# An antibody Fv against a YbgC/FadM family acyl-CoA thioesterase

The target was a YbgC/FadM family acyl-CoA thioesterase: MSQKENFSYSIRVRYSEIDGQKIVFNAHYSTYIDIATTEYFRHVLGDRLQQLADDHSFDPVLRKITLEFIKPAKLDDVLDVFCRVTKLGKSSFELNHEIMRNDELLLKAEVVQVNYNMKSGRAQVIPRKIKDALSHFEKLDLSSF

Starting Fv, with heavy (H:) and light (L:) chains each numbered sequentially: VH: QVQLQESGPGLVKPSETLSLTCTVSGFSISNDDWHWVRQAPGKGLEWLGVIDVGGLTIYNTPFTSRLTISVDTSKNQFSLKLSSVTAADTAVYYCARVGNHPLDHWGQGTLVTVSS VL: EIVLTQSPDFQSVTPKEKVTITCRASQSVDKELHWYQQKPDQSPKLLIKHTSESASGIPSRFSGSGSGTDFTLTINSLEAEDAATYYCQQTYELSFTFGQGTKLEIK

Predicted complex (target, then binder):
Amino acid sequence: MSQKENFSYSIRVRYSEIDGQKIVFNAHYSTYIDIATTEYFRHVLGDRLQQLADDHSFDPVLRKITLEFIKPAKLDDVLDVFCRVTKLGKSSFELNHEIMRNDELLLKAEVVQVNYNMKSGRAQVIPRKIKDALSHFEKLDLSSF
Amino acid sequence: QVQLQESGPGLVKPSETLSLTCTVSGFSISNDDWHWVRQAPGKGLEWLGVIDVGGLTIYNTPFTSRLTISVDTSKNQFSLKLSSVTAADTAVYYCARVGNHPLDHWGQGTLVTVSS
Amino acid sequence: EIVLTQSPDFQSVTPKEKVTITCRASQSVDKELHWYQQKPDQSPKLLIKHTSESASGIPSRFSGSGSGTDFTLTINSLEAEDAATYYCQQTYELSFTFGQGTKLEIK
Repeated sequence: MSQKENFSYSIRVRYSEIDGQKIVFNAHYSTYIDIATTEYFRHVLGDRLQQLADDHSFDPVLRKITLEFIKPAKLDDVLDVFCRVTKLGKSSFELNHEIMRNDELLLKAEVVQVNYNMKSGRAQVIPRKIKDALSHFEKLDLSSF
Repeated sequence: QVQLQESGPGLVKPSETLSLTCTVSGFSISNDDWHWVRQAPGKGLEWLGVIDVGGLTIYNTPFTSRLTISVDTSKNQFSLKLSSVTAADTAVYYCARVGNHPLDHWGQGTLVTVSS
Repeated sequence: EIVLTQSPDFQSVTPKEKVTITCRASQSVDKELHWYQQKPDQSPKLLIKHTSESASGIPSRFSGSGSGTDFTLTINSLEAEDAATYYCQQTYELSFTFGQGTKLEIK
């Protein structure tokens, strides 16, 4: 029996992340999302993450990020950064993020990443084991009609 | 039911651009990968390229300088443009969908003849 | 690119016989090898995915086996409607490639 989980990672806002208006400078939200994405892959892929890093078969890079700023975060806020894969392609995949302060929504993001081979300089196929793990965790329908 | 239908001119002059459109019905084009495959008369299948769910285009190596695959989500269509065609590009052109299966939904195919 | 070589190119066969078609890859494709059937003037139809998994609605007489570089499509007890051209395809590595095809005709 498979079970859908709502993955999140908690990050406390630090002084160095605050701008002159005493709110988080917008660029740092991308960093929070990247941190949460790394922890998401660690959670879903577990021991496979090390093996994949060693053989260069799964090395995603950011292709596109869209941020919708709803409310600012402030010093010492604890942010719950939600992360889920919503679509899987041959080489690219899409993620959605929400950043919450308790029950208050601060930011939404849509992200496209590409599995990239740094040696060839080209996109590469997402390994079937990775697609299977992500689709199982997210309960994505991989079957045809 | 997911259905794919190729459309476009059946005759193209040498050195011009071959342009085809695949109309997808019964499924949102933004949720899957979309492929073009061709077959010259009496010959085998040749994969041309894909536009994947993230918008990334990947072309078969011999076609990288001539081929453009694009998507129009508002019309639920994706398209093929092949520039500088010759008689060697005469073929039946198929559009195809791949979900969790390799190329498991195919259009009917459309013959494009390159002739002056 | 990964080259797929099918054998034989052509075979004339008697109904109810067992038919075996092979596909050899120039390098390992793991289990990412698929088989298609194409009848004259029709689009290809997926038969077997991922080496051995039958596609939906495919008769049980079709089966696939192999791994790595050597793959086999088997038709147990050939029927007249199985006269077609058969192609293998790999989706392990971009660019995707097809074998050259195997044409089966009925004696």

All complexes were modelled, and all binding outcomes were predicted from those models rather than measured.

## CDR-H2 and the target's Ser92

The first variant carried H:D52R. H:Asp52 had hydrogen-bonded to the backbone of Ser91 and Ser92 and to the Ser92 side chain (residues without a prefix are the target's). The variant ranked far below the starting design. It yielded no reliable pose, but a long, positive arginine probably could not replace a compact hydrogen-bond acceptor.

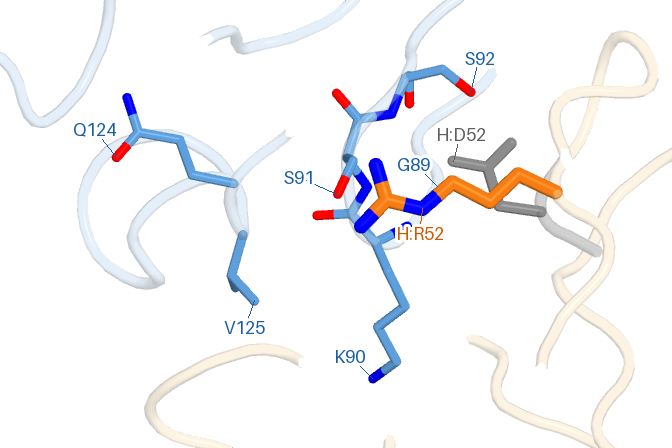
H:D52R laid onto the earlier pose near the target's Ser91 and Ser92, with the old side chain gray, the new one orange and target residues blue. Throughout, dashed lines are the polar contacts of just the one model drawn; the text counts only contacts that most of the models share.

H:G54W replaced a glycine whose backbone hydrogen-bonded to Ser92. This variant also ranked far lower than the start, and the antibody could not be placed with confidence. The large, rigid indole may have been hard to accommodate.

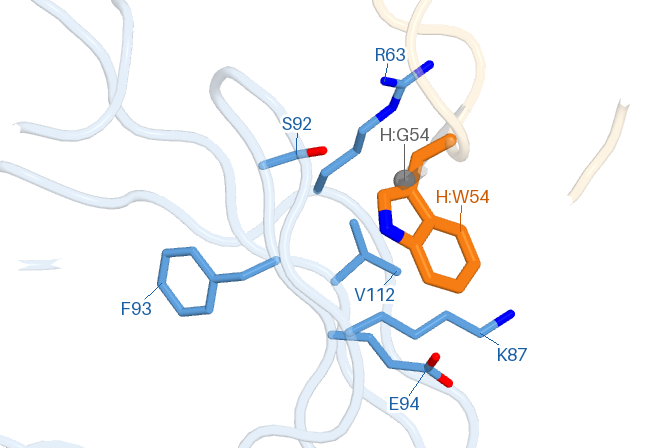
H:G54W beside the target's Ser92, Phe93 and Glu94.

## The loops facing Arg128 and Lys90

H:D32N/L:K31D changed two residues that had no stable contact with the target. The modelled interface improved, making this the best design so far. H:Asn32 grazed Leu142, and L:Asp31 formed a salt bridge with Arg128. Elsewhere, H:Phe27 and H:Asp52 gained packing, while H:Gly55 lost its backbone hydrogen bond to Arg63. Turning a positive charge negative beside an arginine plausibly helped, although neither swap was tested alone.

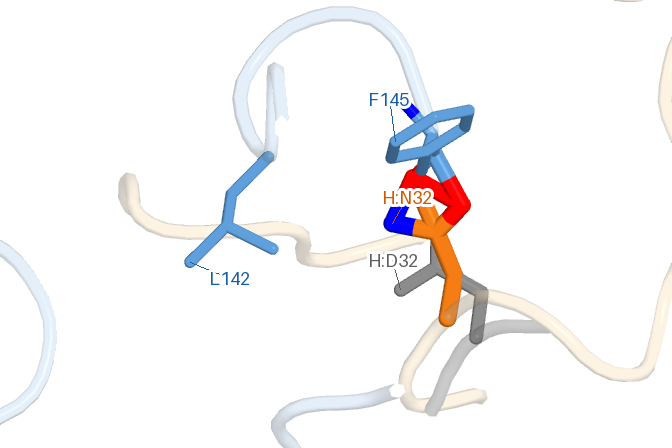
H:D32N near the target's Leu142 and Phe145.

On that background, H:V98E replaced a CDR-H3 valine that only brushed Lys90. The variant ranked higher, and the swap was carried forward. The glutamate formed a salt bridge with Lys90, suggesting that a charged partner suited this lysine better than a marginal hydrophobic contact.

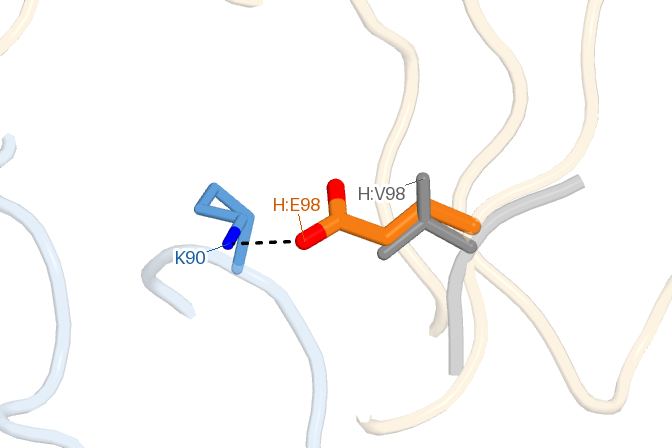
H:V98E with the target's Lys90.

## CDR-H2, CDR-H3 and the interface rim

In H:D52K/H:H101F, the outgoing aspartate had rested against Gly89, Lys90 and Ser92 while bonding to the serines; the histidine had no persistent partner. The modelled interface deteriorated sharply, and both swaps were dropped. The antibody adopted a different pose, with H:Lys52 forming a salt bridge to Glu94 and touching Glu110, but lying near the like charge of Lys87. H:Phe101 met Lys87, Gly89 and Ser92. Losing the aspartate's hydrogen bonds was a likely cause, though the two effects could not be separated.

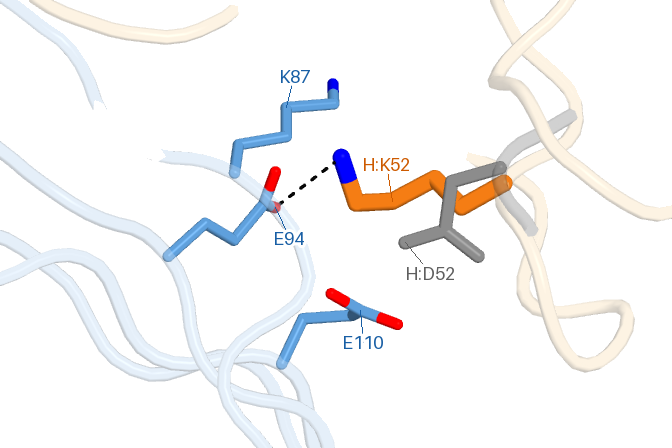
H:D52K near the target's Lys87, Glu94 and Glu110, with the old binder laid onto the new pose.

H:G99L added a side chain where glycine had made glancing contact with Leu142. It ranked lower than the best design so far. The leucine lay against Ser143, which did not itself explain the loss; perhaps the loop needed glycine's small size or backbone freedom.

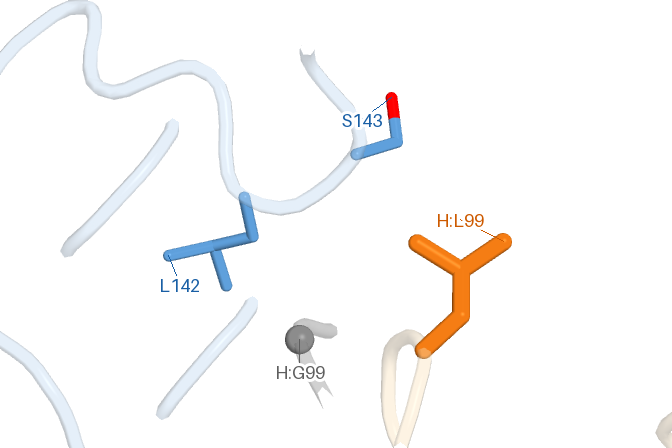
H:G99L beside the target's Leu142 and Ser143.

H:L56T shortened a leucine that leaned on Arg63 and Val114. The ranking was essentially unchanged, and leucine stayed. Threonine hydrogen-bonded to Arg63, and H:Asn100 picked up contact with Ser143, so the new interactions may have offset the lost packing.

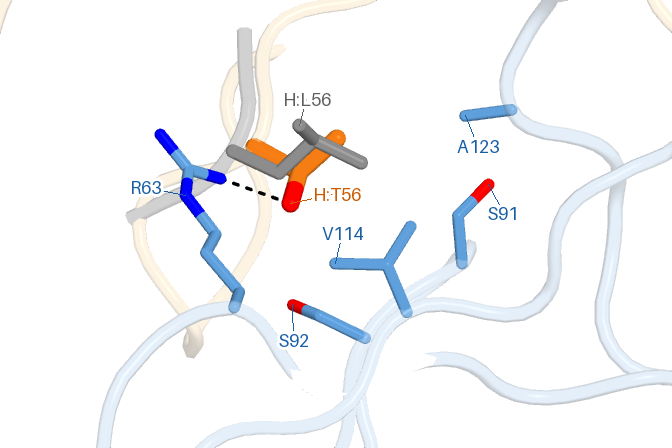
H:L56T near the target's Arg63 and Val114.

In CDR-L2, L:S56L replaced a serine with no lasting target contact. The modelled interface held level, and the swap was not retained. Although H:Asn100 again met Ser143, the leucine found no partner, which probably explained its lack of effect.

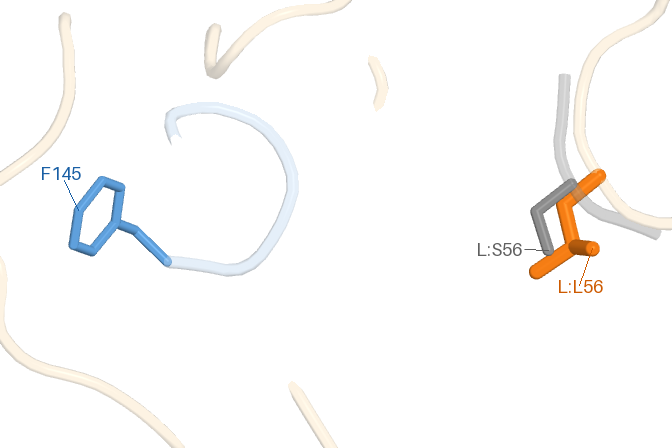
L:S56L with the target's Phe145.

H:G54L returned to the glycine whose backbone bonded to Ser92. The variant ranked alongside the best design so far without displacing it. Leucine fitted against Lys87, Ser92, Phe93 and Glu94, while H:Leu56 reached Ser91 and the H:Tyr59 backbone bonded to Arg122. However, H:Asp52 lost its bond to the Ser91 backbone, and both it and H:Val53 lost some packing. Gains and losses apparently cancelled. Glycine was therefore not essential, even though tryptophan had been poorly tolerated.

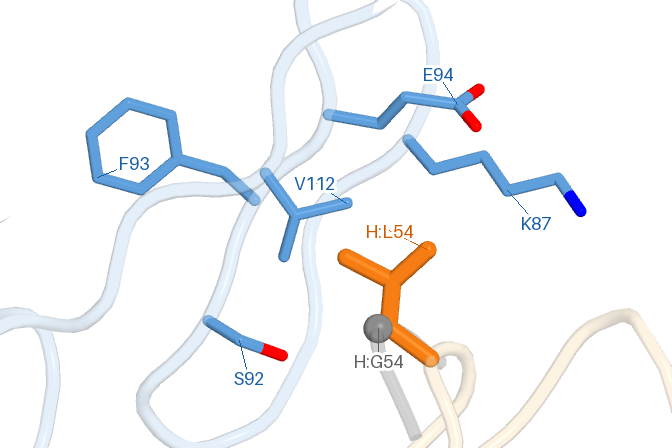
H:G54L among the target's Lys87, Ser92, Phe93 and Glu94.

L:T91V altered a CDR-L3 threonine in faint contact with Val125. The ranking hardly moved, so threonine remained. The similarly shaped valine touched Val125 just as lightly, implying that the hydroxyl contributed little.

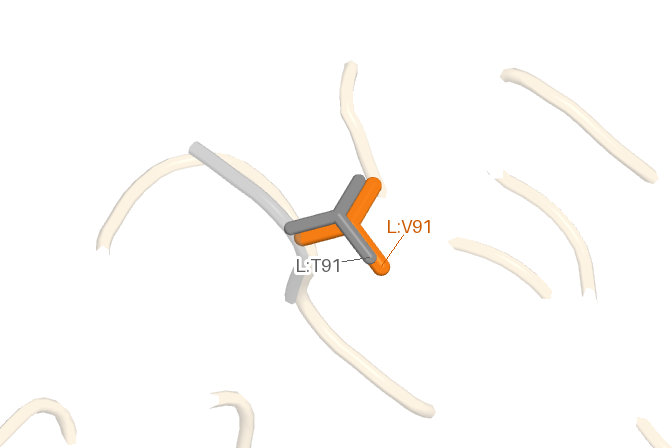
L:T91V, with no target residue close enough to be drawn.

## CDR-H1 and CDR-L1

H:F27M/L:D31P replaced a phenylalanine resting on Ser143 and the aspartate paired with Arg128. The modelled interface deteriorated, and the pair was discarded. Methionine only skimmed Phe145, and proline kept just a trace of contact with Arg128. The lost salt bridge, reduced aromatic packing or proline's backbone constraint could each have contributed.

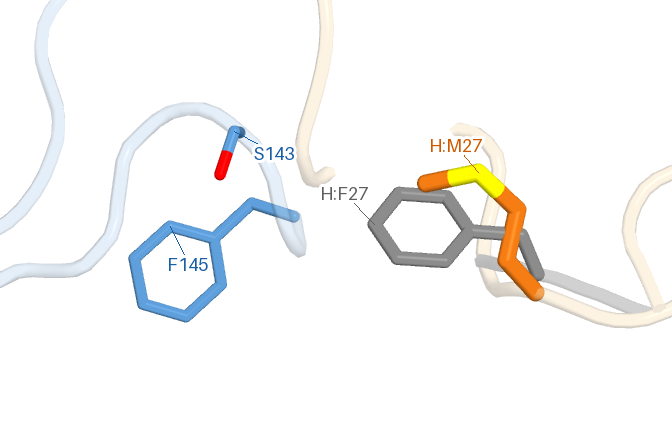
H:F27M near the target's Ser143 and Phe145.

L:E32W removed a glutamate that lay along Arg128 and formed a salt bridge with it. The result ranked far lower, with no dependable pose to inspect. Removing the negative charge, adding a bulky ring, or both, presumably disrupted the fit around the arginine.

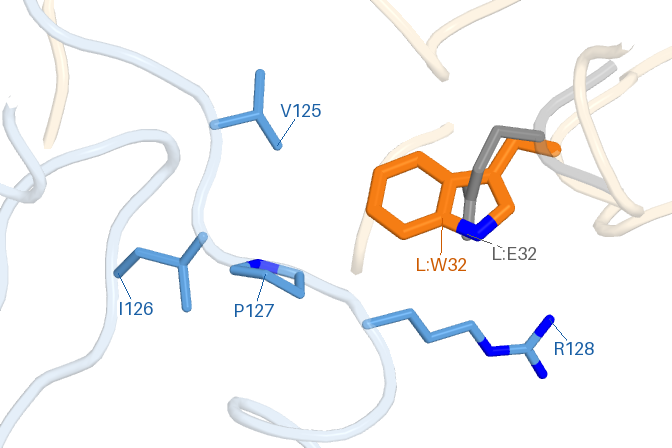
L:E32W beside the target's Val125, Ile126, Pro127 and Arg128.

## The Lys90 loop and the target's C-terminal end

H:D52L exchanged the aspartate bonded to Ser91 and Ser92 for a nonpolar residue of similar size. The variant fell far below the best design so far, and its pose was too uncertain to interpret. Because leucine carries no charge, the earlier losses at this position probably reflected more than repulsion of a positive side chain: the carboxylate itself seemed to matter.

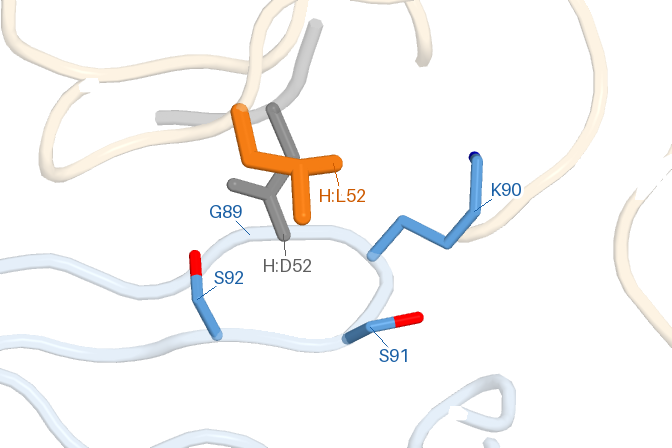
H:D52L near the target's Gly89, Lys90, Ser91 and Ser92.

H:N100G deleted a CDR-H3 side chain that sat against Leu142. The modelled interface fared about equally well, and asparagine was kept. Glycine made no consistent contact, so this packing had apparently added little to predicted binding.

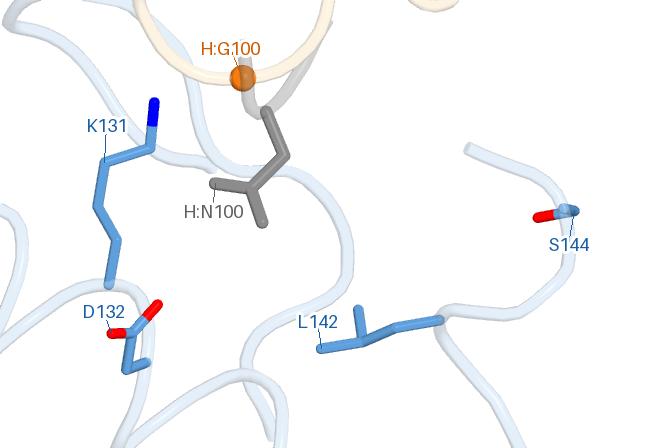
H:N100G near the target's Lys131, Asp132, Leu142 and Ser144.

L:A55V enlarged a CDR-L2 alanine that did not steadily engage the target. It ranked much the same and was not carried forward. H:Asn100 gained contact with Ser143, but valine remained unengaged, probably too peripheral to matter.

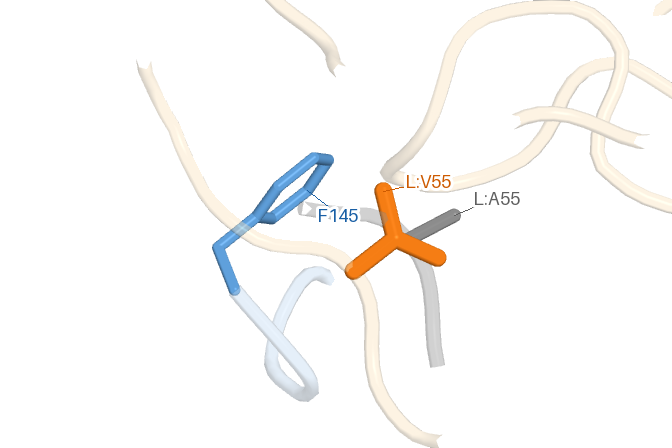
L:A55V with the target's Phe145.

L:F96E replaced a CDR-L3 phenylalanine nestled against Lys90 and Val125. The modelled interface improved, and this became the best design so far. The glutamate formed a salt bridge with Lys90, and L:Leu94 gained packing against the same lysine. As at H:Glu98, complementing the lysine's charge appeared to be worth more than the hydrophobic contact surrendered.

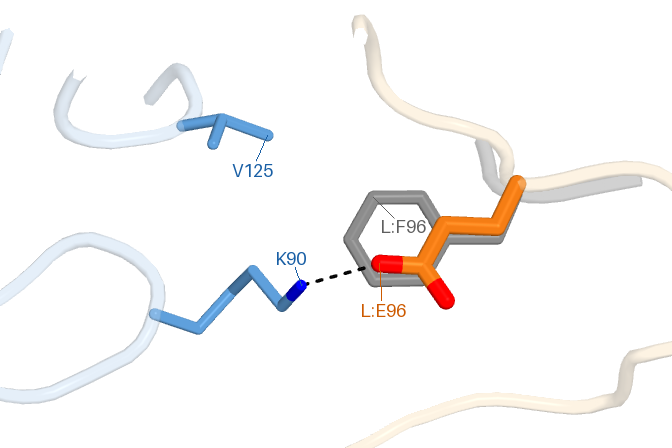
L:F96E beside the target's Lys90 and Val125.

In that design, H:D52Y replaced the aspartate that still touched Lys90 and hydrogen-bonded to Ser91 and Ser92. The variant ranked far lower. No trustworthy pose emerged, but a hydroxyl at the end of a large ring was unlikely to reproduce the short carboxylate's bonds.

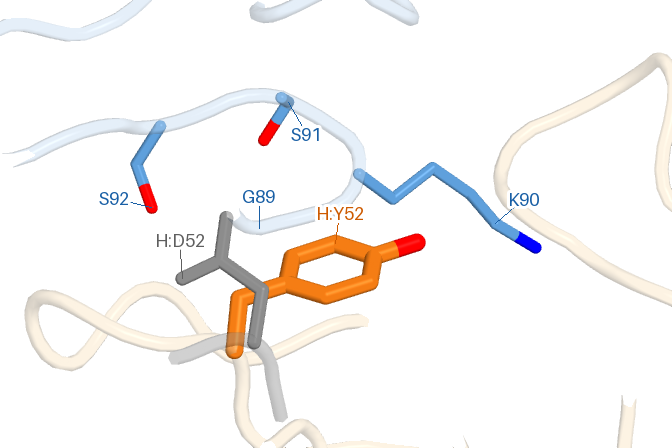
H:D52Y near the target's Gly89, Lys90, Ser91 and Ser92.

## The whole interface

The best design overall carried H:D32N/H:V98E/L:K31D/L:F96E. It ranked far above the start, and its interface was predicted with moderate confidence.

Final Fv: VH: QVQLQESGPGLVKPSETLSLTCTVSGFSISNNDWHWVRQAPGKGLEWLGVIDVGGLTIYNTPFTSRLTISVDTSKNQFSLKLSSVTAADTAVYYCAREGNHPLDHWGQGTLVTVSS VL: EIVLTQSPDFQSVTPKEKVTITCRASQSVDDELHWYQQKPDQSPKLLIKHTSESASGIPSRFSGSGSGTDFTLTINSLEAEDAATYYCQQTYELSETFGQGTKLEIK

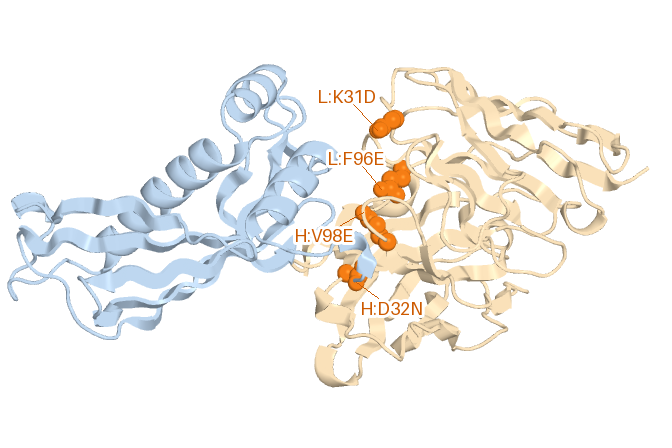
The final complex, with the target pale blue, the binder pale orange and side chains that differ from the start as orange spheres.

The predictions favored acidic side chains around two basic target residues: H:Glu98 and L:Glu96 at Lys90, and L:Asp31 and L:Glu32 at Arg128, although L:Asp31 was never assessed alone. They also favored a short hydrogen-bond acceptor, H:Asp52, against Ser91 and Ser92. Nonpolar packing surrounded these polar contacts, with H:Val53 against Lys87 through Gly89 and L:Leu94 against Lys90, Gln124 and Val125, though neither position was varied.

The models argued against basic, aliphatic or aromatic replacements for H:Asp52, tryptophan in place of H:Gly54 or L:Glu32, and leucine in place of H:Gly99. Extra hydrophobic bulk at the CDR-L2 rim brought no predicted benefit. Every variant that improved the modelled interface had instead placed a carboxylate within reach of Lys90 or Arg128.